# Varying a nanobody against a DUF7716 protein

The surface this nanobody covers is a short β-strand flanked by loops rich in proline and threonine, with several acidic side chains along it. It belongs to a DUF7716 domain-containing protein from Burkholderiaceae. All structures and binding outcomes here are computed, so experiments might show something different.

Target sequence: MPTIPATTASLKHILEHPGDFHGWLCLPQTPWTLDTEAAFIEDAANTEAATPPTTAPHPDWRVTLNSATIEDIVINAHDQVDEPTATQLFDAFVFYIDNQDFILL

Starting nanobody: EVQLVESGGGLVQPGRSLTLSCAASGFISSDDVMGWYRQAPGKQRELVAAITDDKISYADSVKGRFTISRDNAKNSIYLQMNSLRPEDTALYYCAAFVSLELRIKLIWGQGTQVTVSS

Structure prediction before any mutation:
């Protein structure tokens, strides 16, 4: 196999496939869009899921939420509306970051 | 499985130089970020310098005194530390962000101690 898939994914893809990713989501500083490229980090020295990595892969990026929390955000959105749009999932993600709580859709 | 082994730490007088080395066992792509971090007693671990193929970053406190370099053939990075000060005293860690299929694995070495003292 000549290539390995990219280690980054768009925020849209992540929010639409939350079960595919593991670790802590890192992405550039704001502003974010659905097209923002992001990566998941797993700190080999820290196996506790609740403890974020001490650093991001680039100086200009930040560590945000673990994959379990992102999955919960997406599940919550699906509990409120039948098929949330990508924009609704994005709004739920940003709301959680800003408020540490689930958005009301 | 990638492992990182630091070497080159020691006790040196202020104003002197020291070179740290970090050798990786296993594959690390030249596009993967590697770097040096340090932790002084009672302080949080902080970035010192980071390197990829096309970018080098330094903490403000070490610019002009420290130089990071990379030897892809030896799978190693180095930190040349000039004009050392007592405040550079810390445990220095090598780190690598190794790209995997759907995630980046952050790997640390065990650290090498640098002590700058009269």
């Amino acid at each position: 196999m000549p290539t390995i898939p990219a280690t980054t994914a768009s925020l849209k893809h992540i929010l639409e496939h939350p079960g595919d990713f593991h670790g802590w989501l890192c992405l550039p500083q704001t502003p974010w869009t659905l097209d923002t490229e992001a990566a998941f980090i797993e700190d080999a020295a820290n196996t506790e899921a609740a403890t974020p990595p001490t650093t991001a892969p680039h100086p200009d990026w930040r560590v945000t939420l673990n994959s379990a929390t992102i999955e919960d955000i997406v599940i919550n959105a699906h509990d409120q509306v039948d098929e949330p749009t990508a924009t609704q999932l994005f709004d739920a993600f940003v709301f959680y970051i800003d408020n540490q709580d689930f958005i009301l859709l | 499985e990638v492992q990182l082994v630091e070497s080159g730490g020691g006790l040196v007088q202020p104003g002197r130089s020291l070179t740290l080395s970090c050798a990786a066992s296993g594959f690390i792509s030249s596009d993967d970020v590697m770097g040096w971090y340090r932790q002084a007693p009672g302080k949080q671990r902080e970035l010192v310098a980071a390197i990829t193929d096309d970018k080098i970053s330094y903490a403000d406190s070490v610019k002009g005194r420290f130089t990071i370099s990379r030897d892809n053939a030896k799978n190693s990075i180095y930190l040349q530390m000039n004009s050392l000060r007592p405040e550079d005293t810390a445990l220095y860690y090598c780190a690598a962000f190794v790209s995997l299929e759907l995630r980046i694995k952050l790997i640390w070495g065990q650290g090498t101690q640098v002590t700058v003292s009269s």

Numbering runs sequentially along each chain and follows no antibody scheme. At the start, the binder's CDR3 pairs backbone to backbone with target F40, E42 and A44, while its framework residues Y37 and W108 hydrogen-bond to target T55 and D43, respectively. Each design is built on the best one so far, the working design, and compared with it.

## L100G+K105I

In CDR3, L100 grazes target T7 and K105 rests against target A44. The L100G+K105I variant, modelled in complex with the target, is seemingly a stronger binder, and it becomes the working design.

The new residues make much the same contacts, while framework L47 now meets target P59. Glycine may ease the loop's turn and β-branched isoleucine may favor an extended backbone, but their contributions cannot be separated.

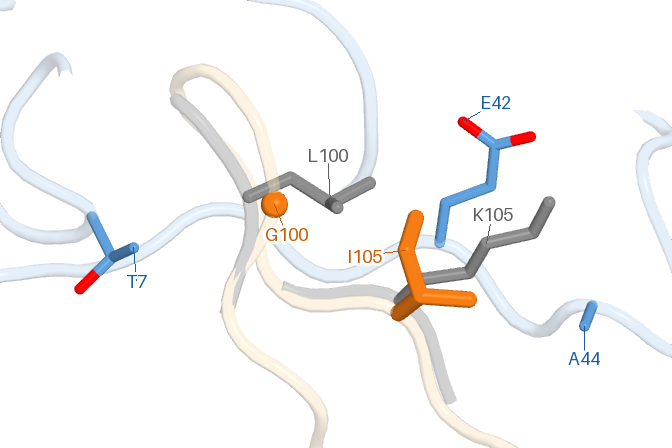
L100G+K105I beside target T7, E42 and A44, with old side chains gray, new ones orange and target residues blue. Throughout, dashed lines are the polar contacts of just the one model drawn; only those that persist from model to model count as bonds in the text.

## K55R

K55, in CDR2, forms a salt bridge with target D60. The binder bearing K55R is predicted to stick about as well as the working design, so lysine stays.

Arginine keeps the bridge and adds a hydrogen bond to the backbone of target M1. Either positive side chain seems to serve, and a bond to a presumably mobile chain end may be worth little.

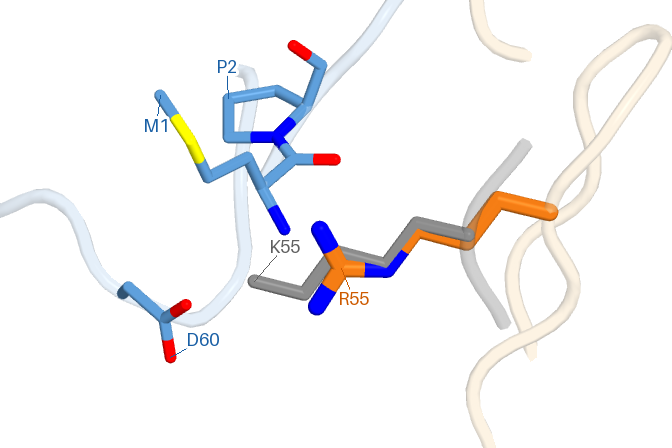
K55R with target M1, P2 and D60.

## V33M

V33, in CDR1, only just reaches target P57 and H58. With V33M, the result is a tighter predicted binder than the working design, and the change is carried forward.

Methionine lies against target P57, H58 and P59, although binder L47 loses its contact with that last proline. The longer, flexible side chain probably fills space that valine leaves open along these rings.

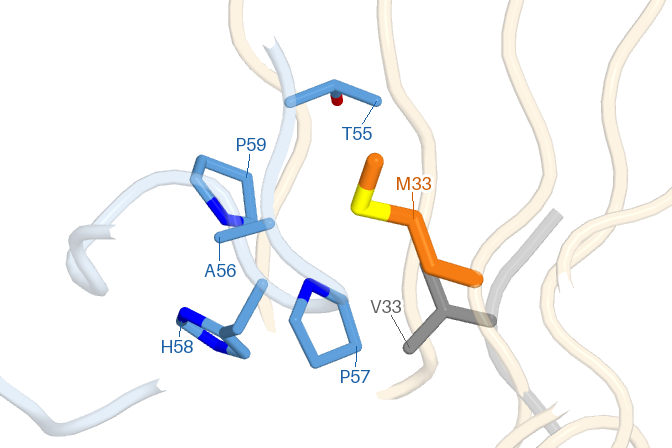
V33M beside the target loop from T55 to P59.

## K55H+G100N

Binder K55 pairs with target D60, and the backbone of G100 now hydrogen-bonds to target T7. Modelled on the target, the K55H+G100N variant appears to bind more weakly and is set aside.

N100 keeps the backbone bond, but H55 finds no stable partner. Histidine is shorter than lysine and mostly uncharged, so the lost salt bridge is a plausible cause, though replacing glycine may also cost something.

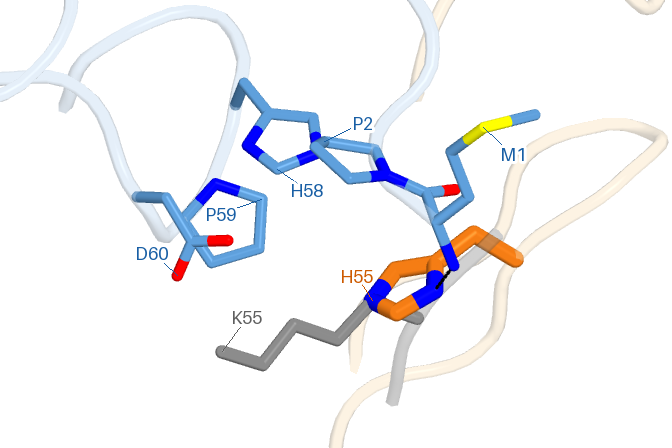
K55H with target M1, H58, P59 and D60.

## G100Q+L102Y

Binder G100 bonds through its backbone to target T7, while L102 brushes target T7, D20 and F21. The binder bearing G100Q+L102Y is expected to hold less well than the working design, which stands.

Q100 loses the hydrogen bond, and Y102 settles against target P5. The larger side chains may shift the tip of CDR3, and either could be responsible.

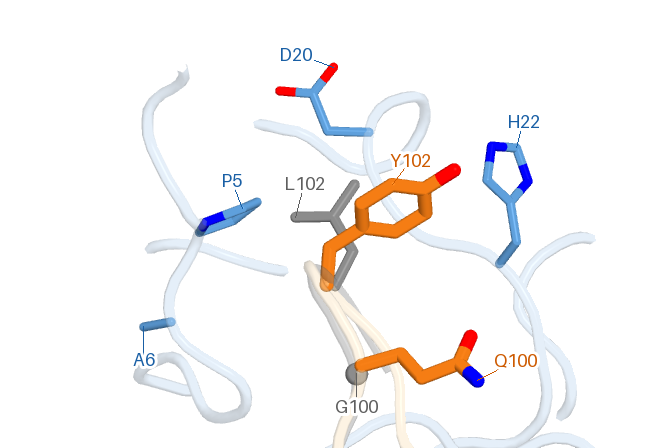
G100Q+L102Y near target P5, A6, D20 and H22.

## F97I

F97, early in CDR3, lies against target I41, T55, A56 and P57. With F97I, predicted binding is far looser than in the working design, and phenylalanine stays.

The variant has no reliable placement on the target, so there are no new contacts to read. The phenyl ring probably spans the gap between the target's strand and neighboring loop in a way that smaller, branched isoleucine cannot.

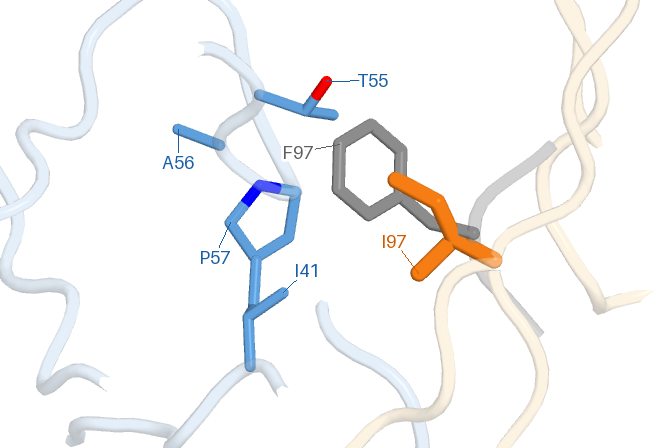
F97I with target I41, T55, A56 and P57.

## R103N

R103, in CDR3, lies along target F40 and E42 and forms a salt bridge with the glutamate. The modelled R103N variant is seemingly a weaker binder and is dropped.

Asparagine still touches target F40 and hydrogen-bonds to E42 and the backbone of H22, while binder M33 slips off target P59. These neutral bonds apparently do not replace the charge pair.

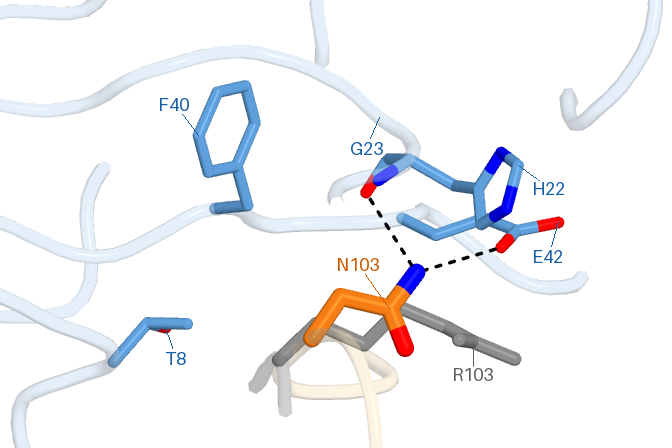
R103N among target H22, F40 and E42.

## F97Y+E101F

Binder F97 sits among target I41, T55, A56 and P57, whereas E101, further along CDR3, skims target T7. The binder bearing F97Y+E101F is predicted to stick less well than the working design, so neither change is kept.

Y97 hydrogen-bonds to target T55 and the backbone of A56, F101 meets target P5, and binder M33 loses target P59. Burying a hydroxyl may cost more than its bonds return, though the accompanying change clouds that reading.

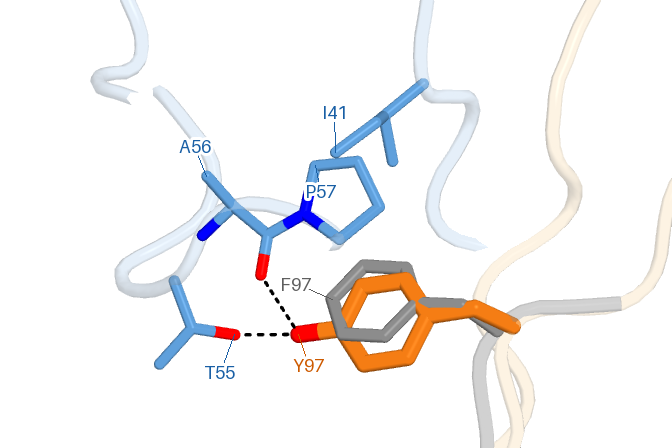
F97Y with target I41, T55, A56 and P57.

## I104Y+I105V

Binder I104 pairs its backbone with target F40 and E42 and sets its side chain against I41 and P57. Its neighbor I105 touches target A44. Together, I104Y+I105V give a tighter computed binder, which becomes the working design.

Y104 preserves those contacts and also reaches target T7 and A39, while V105 makes only light contact. Binder E101 now meets target P5, and L102 gains contact with target F21 and a backbone bond to A6. The aromatic ring may fill the space beside the strand and seat the whole loop, although valine could share the credit.

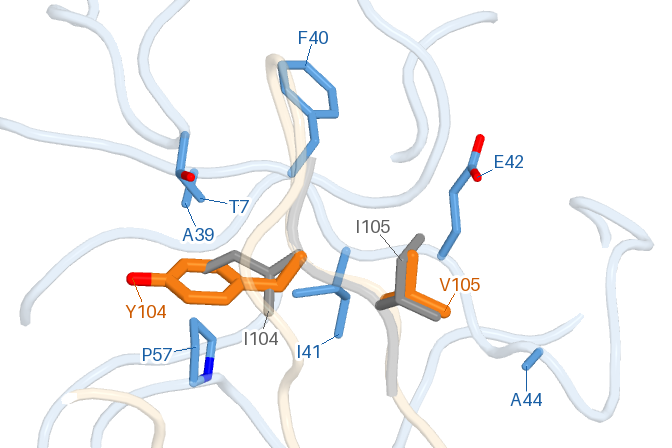
I104Y+I105V with target T7, A39 to E42, A44 and P57.

## F97H+Y104W

Binder F97 and Y104 both press against target I41 and P57. In the model, the F97H+Y104W variant looks a far weaker binder and is discarded.

No dependable complex emerges. Histidine is smaller and more polar than phenylalanine, and tryptophan is bulkier than tyrosine, so either could upset this shared hydrophobic patch.

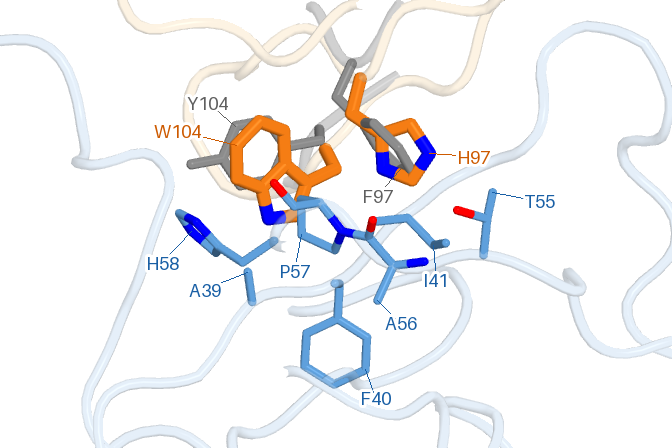
F97H+Y104W laid onto the working design's pose, near target A39, I41, T55 and P57.

## L102S+Y104R

Binder L102 rests on target P5 and F21, and Y104 covers target T7, A39, I41 and P57. The binder bearing L102S+Y104R is expected to stick far worse than the working design, which is retained.

Its position on the target is uncertain. Serine gives up nonpolar surface and arginine brings charge into a largely nonpolar site, and both are likely liabilities.

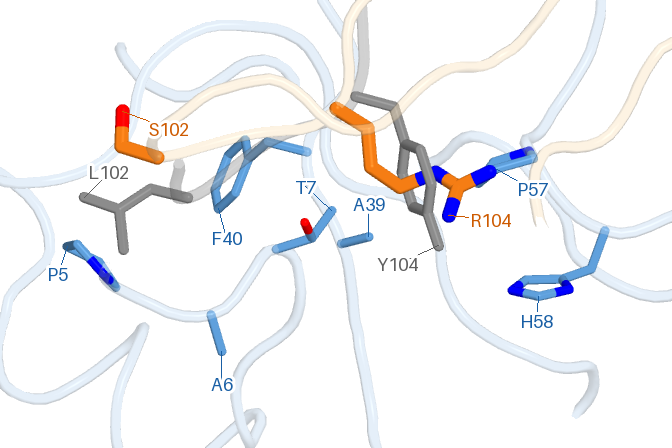
L102S+Y104R laid onto the working design's pose, near target P5, T7, A39 and P57.

## M33V

Binder M33 lies along target P57, H58 and P59, and M33V restores the starting residue. The result is a looser predicted binder than the working design, so methionine stays.

Valine again scarcely reaches target P57 and H58, and binder L106 loses contact with target T55. Methionine's reach seems to matter with the altered CDR3 too.

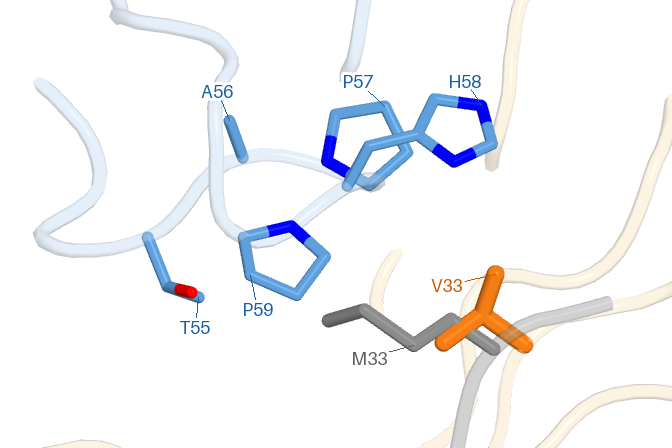
M33V beside target T55 to P59.

## E101W+L106K

Binder E101 touches target I4 and P5. L106, late in CDR3, pairs its backbone with target E42 and A44 and leans on D43 and T55. The modelled E101W+L106K variant is seemingly a far weaker binder and is not kept.

K106 retains the backbone pairing and hydrogen-bonds to target T55, while W101 touches only target P5. Binder M33 and F97 lose target P59 and T55, respectively, and R103 loses its backbone bond to target T7. The new charge or the bulky ring may be unseating the wider interface.

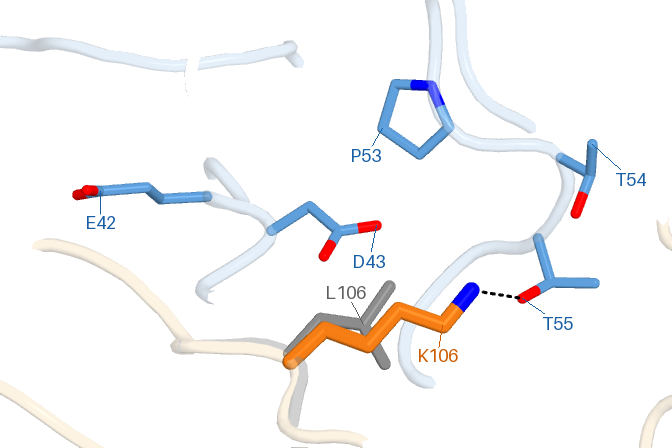
L106K with target E42, D43 and P53 to T55.

## M33Y

Binder M33 spans target P57, H58 and P59. The binder bearing M33Y is predicted to hold less well than the working design, and the change is dropped.

Tyrosine contacts only target P57. Taken with valine, this suggests that the site needs flexibility as well as length to follow the loop.

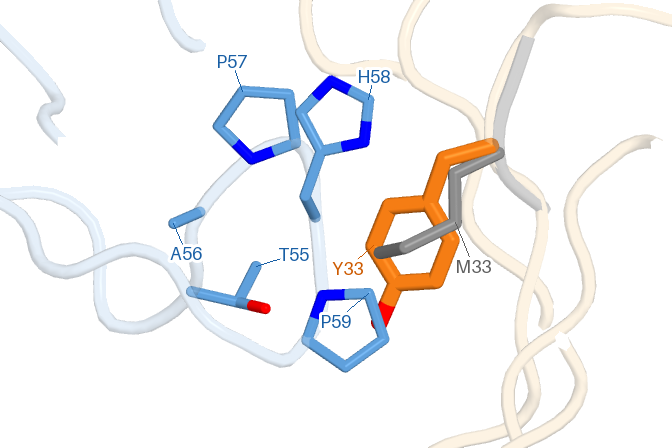
M33Y beside target T55 to P59.

## E101L+Y104L

Binder E101 lies against target I4 and P5, and Y104 against target T7, A39, I41 and P57. With E101L+Y104L, computed binding is looser, and the working design stands.

L104 keeps the backbone pairing but loses target A39 and I41, and L101 loses target I4. Nearby contacts rearrange, with binder M33 leaving target H58 and P59 for T55. Poorer filling beside the strand is a reasonable explanation, though neither change is tested alone.

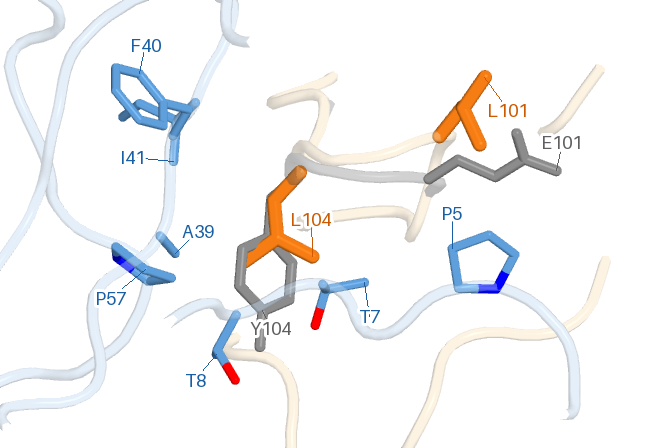
E101L+Y104L with target P5, T7, A39, I41 and P57.

## S57D+R103D

S57, in CDR2, touches target P59, while binder R103 rests on target F40 and pairs with E42. Modelled with the target, the S57D+R103D variant appears far weaker as a binder and is set aside.

It takes up no well-defined position. Repulsion is a likely reason, since D103 would face target E42 and D57 would lie near the loop carrying target D60.

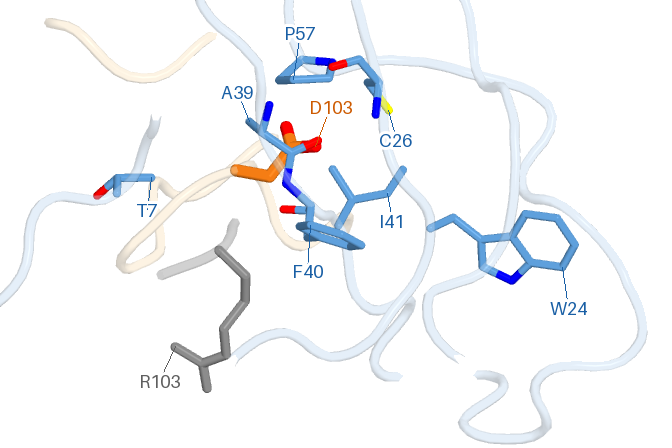
R103D laid onto the working design's pose, near target T7, A39, F40 and I41.

## L106V

Binder L106 contacts target D43 and T55, with backbone bonds to E42 and A44. The binder bearing L106V is expected to stick less well than the working design, so leucine stays.

Valine keeps target D43 and the bond to E42, but loses T55 and the bond to A44. It is probably too short to secure this end of the pairing.

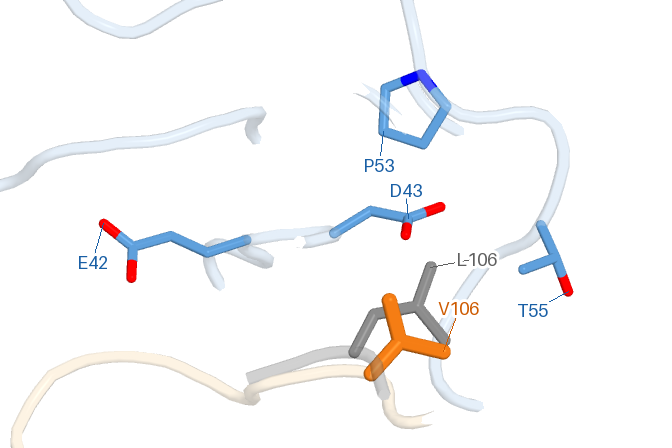
L106V with target E42, D43, P53 and T55.

## Y104P+L106S

Binder Y104 and L106 supply the backbone pairing with target F40, E42 and A44. With Y104P+L106S, the predicted binder is far looser than the working design, and neither change is kept.

No trustworthy placement is found. Proline lacks the amide hydrogen needed for strand pairing, and both changes remove side-chain bulk, so pairing and packing may fail together.

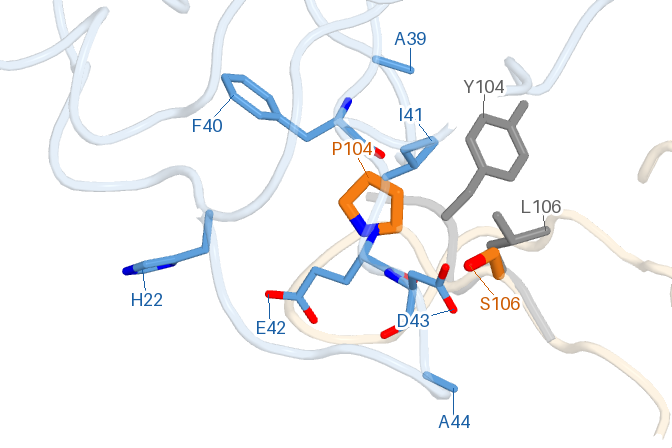
Y104P+L106S laid onto the working design's pose, along target A39 to A44.

## V33M+L100G+I104Y+K105V

The best design overall carries these changes from the start. It is predicted to bind far better than the starting nanobody, with a confidently modelled interface.

Final sequence: EVQLVESGGGLVQPGRSLTLSCAASGFISSDDMMGWYRQAPGKQRELVAAITDDKISYADSVKGRFTISRDNAKNSIYLQMNSLRPEDTALYYCAAFVSGELRYVLIWGQGTQVTVSS

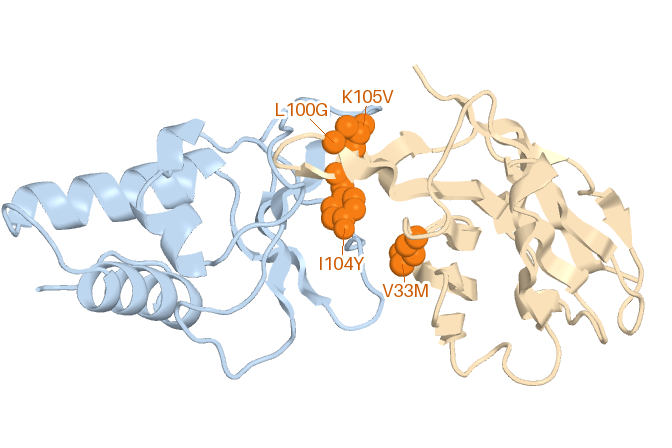
The whole final complex, with the target pale blue, the binder pale orange and side chains that differ from the start as orange spheres.

The predictions favor a CDR3 that pairs with target F40, E42 and A44 through the backbone of binder positions 104 and 106. Around that pairing they favor closely fitted, largely nonpolar side chains: phenylalanine at 97 and tyrosine at 104 over target I41 and P57, leucine at 106 reaching target T55, and flexible methionine at 33 along target P57 to P59. Single changes support the choices at 33, 97 and 106. The case for binder Y104, like that for G100, E101, L102 and V105, rests on paired changes.

They also favor positive charge facing the target's acids, most clearly arginine at binder position 103 against target E42. Lysine and arginine serve equally at binder position 55, although the bridge to target D60 is not among the final design's contacts.

The models argue against shrinking the hydrophobic anchors, adding charge or excess bulk among them, facing acid with acid, and putting proline in the paired strand. On this surface, extra side-chain hydrogen bonds are not predicted to make up for lost packing or a lost salt bridge.